Client: The target is a betaproteobacterial SseB protein N-terminal domain-containing protein: MMENEVFIPKNELEKKLLAAWEGSLSGDEFMHELMVSEVFMPIEDDEVMPGVQRSAHAQPLVLEAEDGVKVLAVFTSPDRAKPFLKDYPQYGGGLLTEFKWVLEKMGAGHGVALNPGCEVGFDMEPEMLSQLS

The starting nanobody, numbered sequentially, is: QVQLVESGGGLVQAGGTLKLSCAASGSLSSLVFMAWYRQAPGKQRELVASIRIIGIETYADSVKGRFTISKDNAENTLYLRMNSLKPEDTAVYYCKAVRFGGGSFQQYWGQGTQVTVSS

Predicted starting complex, target first:
């Protein structure tokens, strides 16, 4: 069995994620907790090019899977996002917001990647997310 | 149950290339996380690269630009292509998969394959 657990929980959501990951909490219980938890959602910087007015709408970090499915990147804390966002310099900040509201904002047909780039994290397909709402 | 079997390790000179394979006994589409880890003697096991079900790849800083993770769902196989190998890459390389099913996460590890990079 692995012995290097570098994932040290920073908040209550992360404690429950790790517990589910290790099998001491059911995955279904984790999913219920996630729905009422805050997540960090990276947002494109407000910076505008000279002479170009930027839209007032926040633009979350959306990734695209090989099959064309759009996937929103969210994190259990801002610290989890830092290594991943090194490759996305236009996403220097973000929002702490309820996961439920993230799903409502993105609408049907999108996936979610929780903690992309982290050892503890997983992807949720649109079909799985529709069962949560 | 998922079984993972690694292959492709060996002895190679610095600057060389190796391709590791991890054959899975089951569909890769049921796995929510797949990764390569490595452990050098006397060191802790570390994440090398991961690939998610939607194809998002991540890499440790020490291998970024040199290693490539990939998967082949038709062959139920995870790969790690290692270019520009350095003596510091010498380690046992392990395949890891995580399945979500029956309301729980289930972790699987391969037996490991040795990679030795000579100077």
């Amino acid at each position: 069995m692995m012995e290097n657990e570098v994932f040290i929980p920073k908040n209550e959501l992360e404690k429950k994620l790790l517990a589910a990951w290790e099998g001491s909490l059911s995955g279904d219980e984790f999913m219920h907790e996630l729905m009422v938890s805050e997540v960090f959602m990276p947002i494109e910087d407000d910076e505008v090019m000279p002479g170009v007015q930027r839209s007032a709408h926040a633009q979350p970090l959306v990734l695209e899977a090989e099959d064309g499915v759009k996937v929103l990147a969210v994190f259990t804390s801002p610290d989890r996002a830092k290594p991943f966002l090194k490759d996305y310099p236009q996403y220097g900040g973000g929002l702490l917001t309820e996961f439920k509201w993230v799903l409502e904002k993105m609408g049907a047909g999108h996936g979610v990647a929780l903690n992309p780039g982290c050892e503890v994290g997983f992807d949720m397909e649109p079909e799985m997310l529709s069962q949560l709402s | 149950q998922v079984q993972l079997v690694e292959s492709g390790g060996g002895l190679v000179q610095a600057g060389g290339t190796l391709k590791l394979s991890c054959a899975a006994s089951g569909s890769l589409s049921s796995l929510v996380f797949m990764a390569w880890y490595r452990q050098a003697p006397g060191k802790q096991r570390e994440l090398v690269a991961s690939i998610r079900i939607i194809g998002i790849e991540t890499y440790a800083d020490s291998v970024k630009g040199r290693f490539t993770i990939s998967k082949d769902n038709a062959e139920n196989t995870l790969y790690l292509r290692m270019n520009s190998l350095k003596p510091e890459d010498t380690a046992v390389y392990y395949c890891k998969a995580v399945r979500f099913g029956g309301g729980s996460f289930q972790q699987y590890w391969g037996q490991g394959t040795q990679v030795t990079v000579s100077s």

Consultant: Every structure and binding outcome here is computed rather than measured.

Client: The first variant combines I56->F and F105->I. The binder's I56 rests against target L63 and F84, and its F105 against A20, W21 and F122. What happens?

Consultant: The pair brings a large predicted loss and leaves no reliable pose. Either change could be responsible, so the starting design remains the parent sequence.

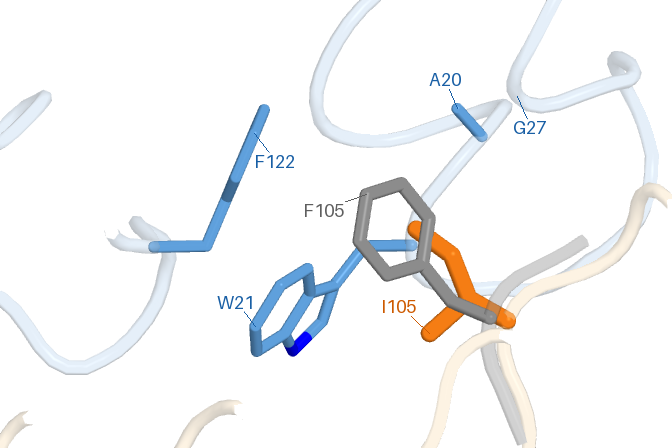
F105->I, overlaid on the earlier pose near target A20, W21 and F122, with the old side chain gray, the new orange and the target blue. Each close-up shows one of several predicted models, with close polar atoms joined by dashes; the text counts only contacts that most of the models share.

Client: What about F33->Y with Q107->M? F33 touches target W21 and E119, and Q107 hydrogen-bonds to the W21 backbone.

Consultant: That ranks worse, with no trustworthy pose. Methionine cannot make glutamine's hydrogen bond, but the tyrosine could also be at fault.

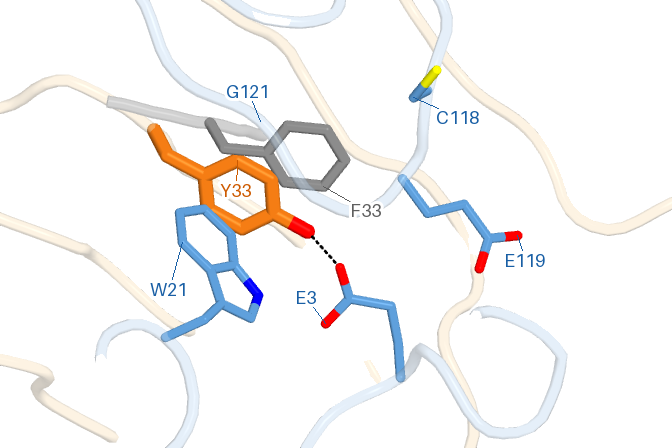
F33->Y near target W21 and E119.

Client: And V32->Q with S104->L? V32 in CDR1 lies against target F122, while S104 in CDR3 only grazes G27.

Consultant: This is a large predicted gain and becomes the parent sequence. Q32 keeps the F122 contact and hydrogen-bonds to the target's D123 backbone, while L104 meets S26. Elsewhere, binder K96 forms a salt bridge with target E119, and binder R52 moves a backbone bond from F122 to C118. Glutamine's polar reach may help, though the changes share the credit.

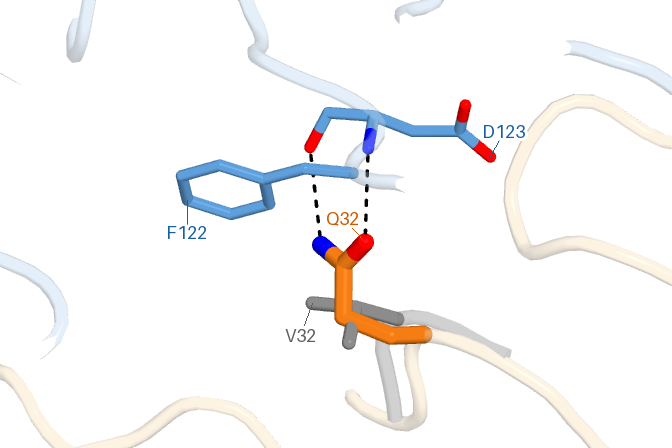
V32->Q beside target F122 and D123.

Client: In CDR2, I53 sits against target D123. How does I53->L fare?

Consultant: It is predicted to strengthen binding and is carried forward. L53 still touches D123 and adds a hydrogen bond through its own backbone. Moving the side-chain branch away from the backbone may let the loop settle better.

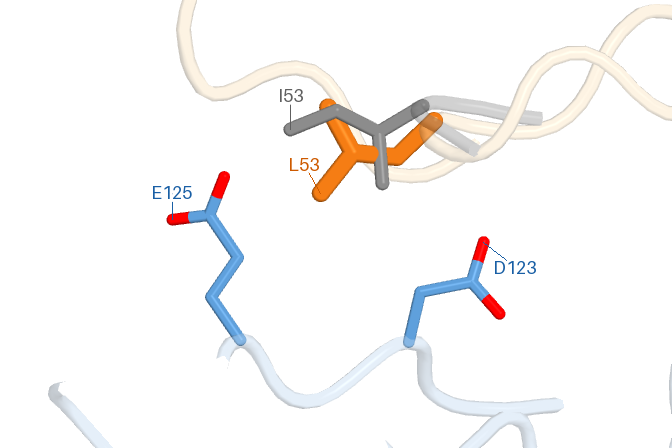
I53->L near target D123 and E125.

Client: Q32 touches target F122 and D123 and bonds to the latter's backbone. What does Q32->M do?

Consultant: The variant ranks far worse. Methionine lies against target W21 and F122 but abandons D123. Since it is similar in size to glutamine, the amide's hydrogen bond probably matters.

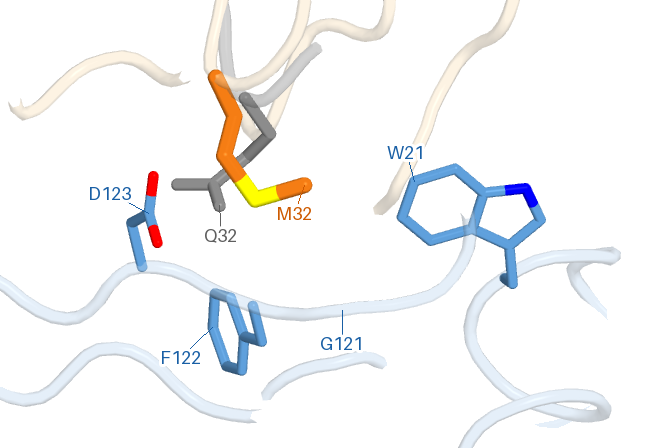
Q32->M among target W21, F122 and D123.

Client: And R52->W? This CDR2 arginine bonds to the backbone of target L114, N115 and C118, touches G121 and forms a salt bridge with D123.

Consultant: A large predicted loss follows, without a dependable pose. A rigid, neutral ring presumably cannot replace a charged group that donates several hydrogen bonds at once.

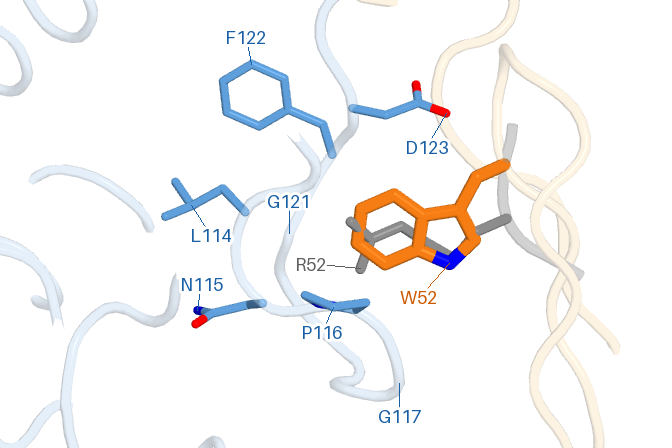
R52->W near target L114, N115 and D123.

Client: In CDR3, F100 contacts target G27, F122 and M128, and G103 shares a backbone hydrogen bond with G27. What about F100->Y with G103->N?

Consultant: Together they are predicted to be helpful, and both enter the parent sequence. Y100 keeps the same partners. N103 retains the backbone bond and adds bonds to the target's G27 and D28 backbone and the D28 side chain. That suggests asparagine contributes, though this variant cannot separate the two.

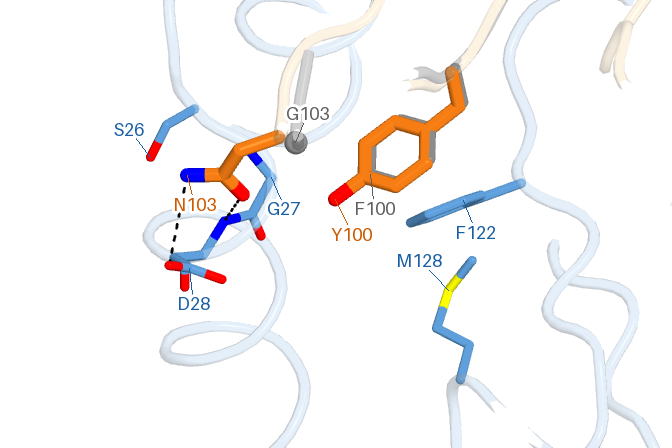
F100->Y and G103->N near target G27, D28, F122 and M128.

Client: How about R52->S with Q107->R? R52 holds the target's L114, N115 and C118 backbone plus D123, and Q107 bonds to W21.

Consultant: The combination is predicted to weaken binding. S52 keeps only a hydrogen bond to D123. R107 gains a salt bridge with target E3 and bonds to the W21 and E22 backbone, but these apparently do not make up for the lost R52 network.

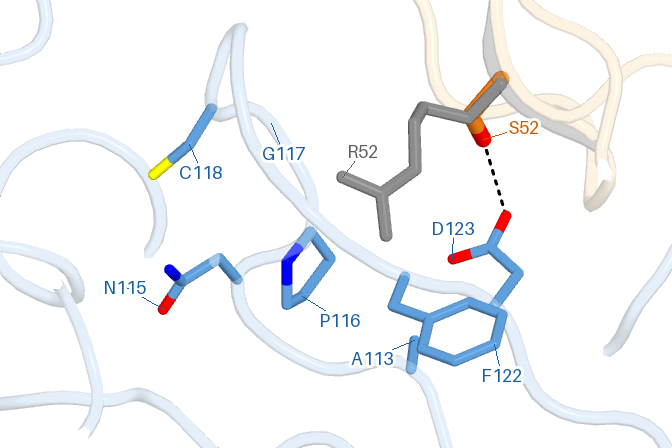
R52->S near target N115, C118 and D123.

Client: And Y100->M with Q107->Y? Y100 covers target G27, F122 and M128, and Q107 has its bond to W21.

Consultant: That ranks far worse, although M100 keeps those partners and adds target M31, and Y107 bonds to the backbone of A20, W21 and E22. Binder N103, however, loses bonds to G27 and D28. The pair may disturb how CDR3 sits, costing more than the new contacts return.

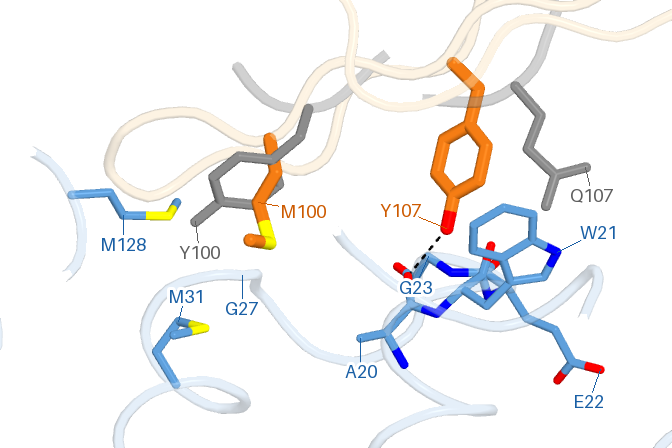
Y100->M and Q107->Y near target W21, E22, G27, M31 and M128.

Client: What does R52->L do, in place of the arginine bridging the target's backbone and D123?

Consultant: It is predicted to be very harmful. Leucine only brushes target A113, P116 and D123, the pose shifts, and binder Q32 and F33 lose contacts. The arginine's polar network seems to position its neighbours too.

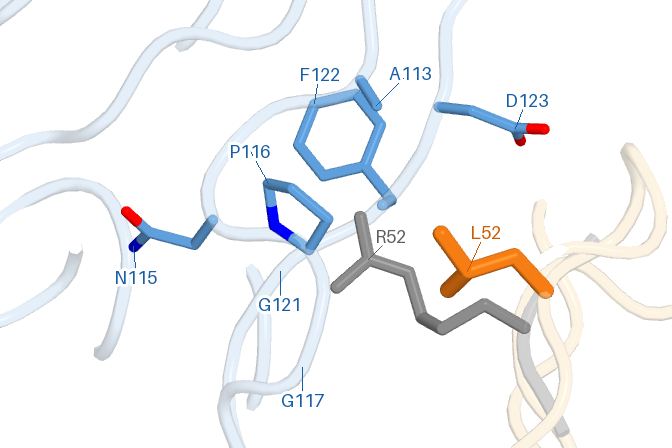
R52->L near target A113, P116 and D123.

Client: What about Y100->F alone, at the ring touching target G27, F122 and M128?

Consultant: It ranks about the same, so the parent sequence stays. The contacts are unchanged and the hydroxyl looks dispensable, which points to G103->N as the source of the earlier predicted gain.

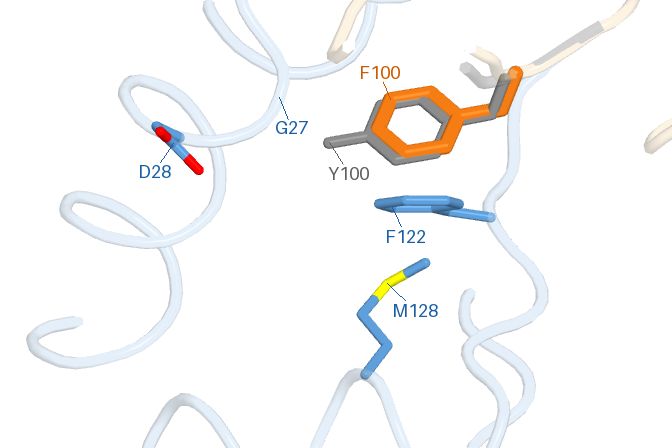
Y100->F near target G27, F122 and M128.

Client: Suppose Y100->F comes with N103->D. The ring has those same partners, and N103 bonds to target G27 and D28.

Consultant: The pair is predicted to be harmless but no improvement. F100 keeps its contacts. D103 preserves the bonds to the target's backbone, though it loses the one to the D28 side chain and puts two negative charges close together. The backbone bonds may be what counts.

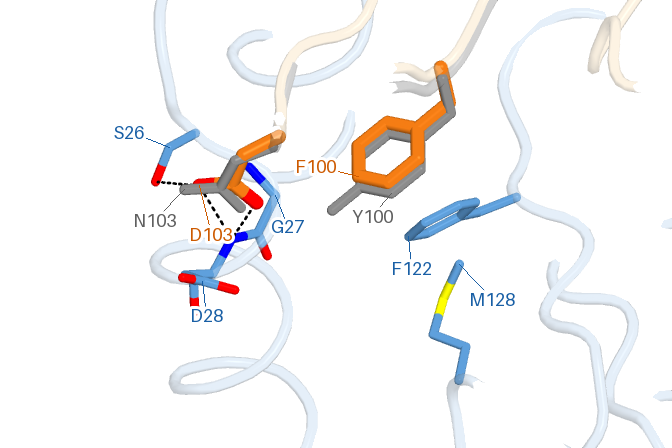
N103->D and Y100->F near target G27, D28, F122 and M128.

Client: And Y100->L, again replacing the ring against target G27, F122 and M128?

Consultant: Here there is a predicted loss. Leucine reaches only F122, so a broad aromatic ring seems to fit this patch better.

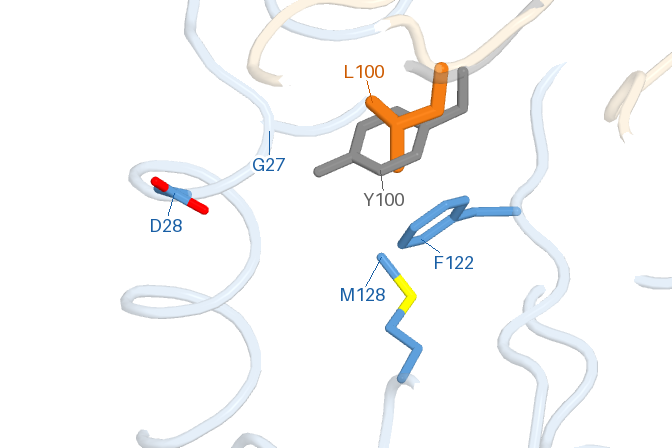
Y100->L near target G27, F122 and M128.

Client: V98 in CDR3 rests on target W21. How does V98->F do?

Consultant: It ranks far worse. The ring contacts target F122 instead of W21, while binder Q32, F33 and R52 each lose an interaction. The extra bulk probably crowds the centre of the interface.

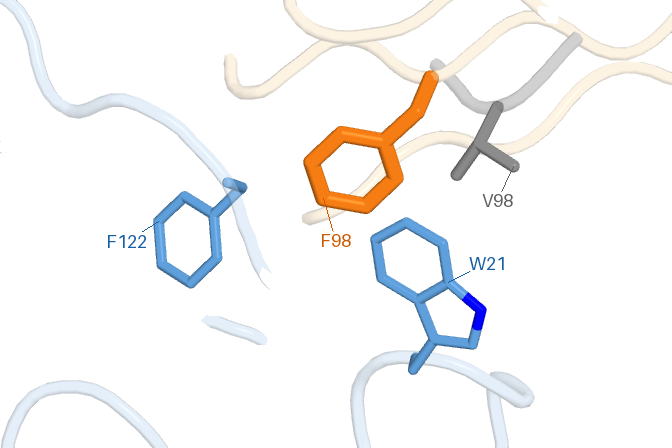
V98->F near target W21 and F122.

Client: What about Q32->R with R52->K? Both old residues engage target D123, and R52 also bonds to L114, N115 and C118.

Consultant: Binding is predicted to weaken greatly, and no convincing pose emerges. Positive charge near D123 appears insufficient by itself. Lysine lacks arginine's flat array of hydrogen-bond donors, but Q32->R may be to blame as well.

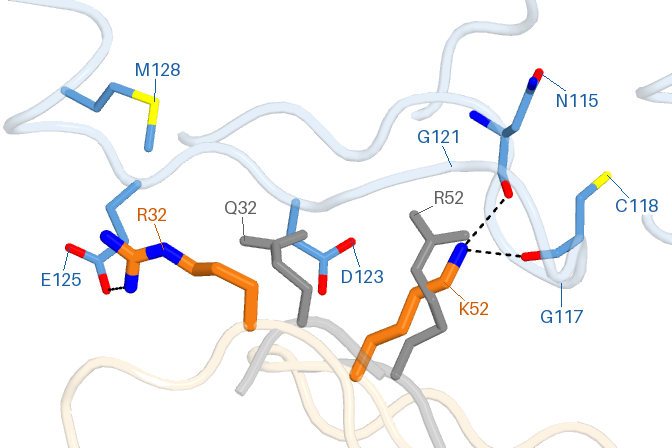
R52->K and Q32->R near target N115, C118 and D123.

Client: And N103->D alone, replacing the amide bonded to target G27 and D28?

Consultant: The ranking hardly moves, and the parent sequence is kept. Aspartate maintains the backbone bonds and adds a hydrogen bond to target S26, which may offset repulsion from D28.

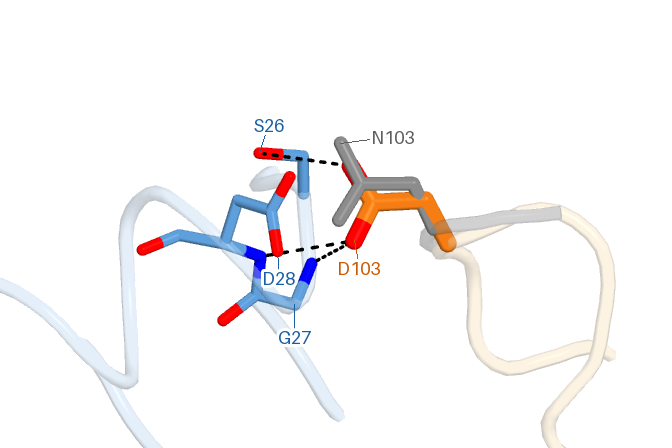
N103->D beside target S26, G27 and D28.

Client: How about F33->R with Y100->L? F33 lies against target W21 and E119, and Y100 against G27, F122 and M128.

Consultant: The result is a large predicted loss. R33 bonds to the target's E119 and G121 backbone but leaves W21, and L100 touches only M128. Since Y100->L alone is predicted to be less harmful, F33->R probably adds damage, perhaps by removing the ring against W21.

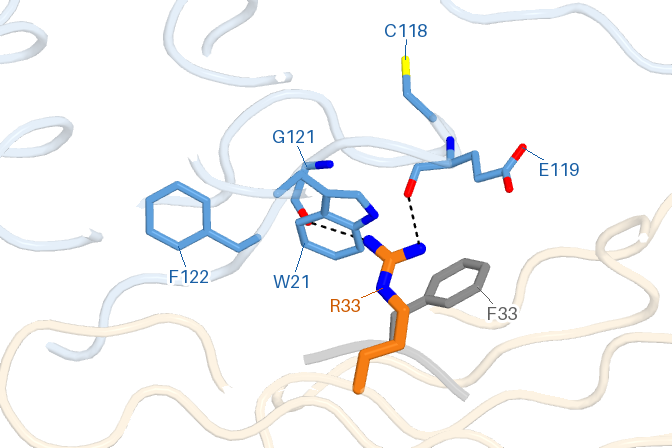
F33->R near target W21, E119 and G121.

Client: Which design comes out best overall?

Consultant: The one carrying V32->Q, I53->L, F100->Y, G103->N and S104->L. It ranks far better than the start, and its predicted interface is confident.

Its sequence is: QVQLVESGGGLVQAGGTLKLSCAASGSLSSLQFMAWYRQAPGKQRELVASIRLIGIETYADSVKGRFTISKDNAENTLYLRMNSLKPEDTAVYYCKAVRYGGNLFQQYWGQGTQVTVSS

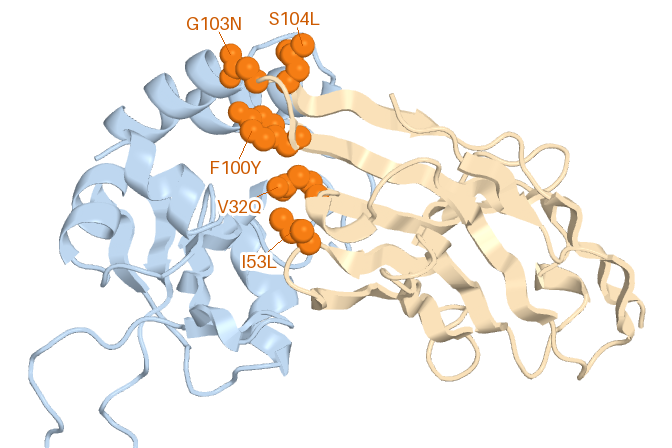
The final complex, with the target pale blue, the binder pale orange and the changed side chains as orange spheres.

Client: So what does this target want from a binder?

Consultant: The predictions favor polar anchoring around target D123: arginine at binder position 52, which also grips the L114, N115 and C118 backbone, glutamine at 32, and leucine over isoleucine at 53. They favor phenylalanine or tyrosine at 100 against target G27, F122 and M128, a compact valine at 98 against W21, and asparagine or aspartate at 103 to bond with the G27 and D28 backbone.

The best design also keeps binder F33, F105 and Q107 around target W21, I54 and I56 on hydrophobic surface, and Y37 and K96 at E119, though none is varied alone.

The predictions argue against replacing binder R52, losing the amide at 32 or the ring at 100, and adding bulk at 98. Extra contacts are not expected to help when they come at the cost of these anchors.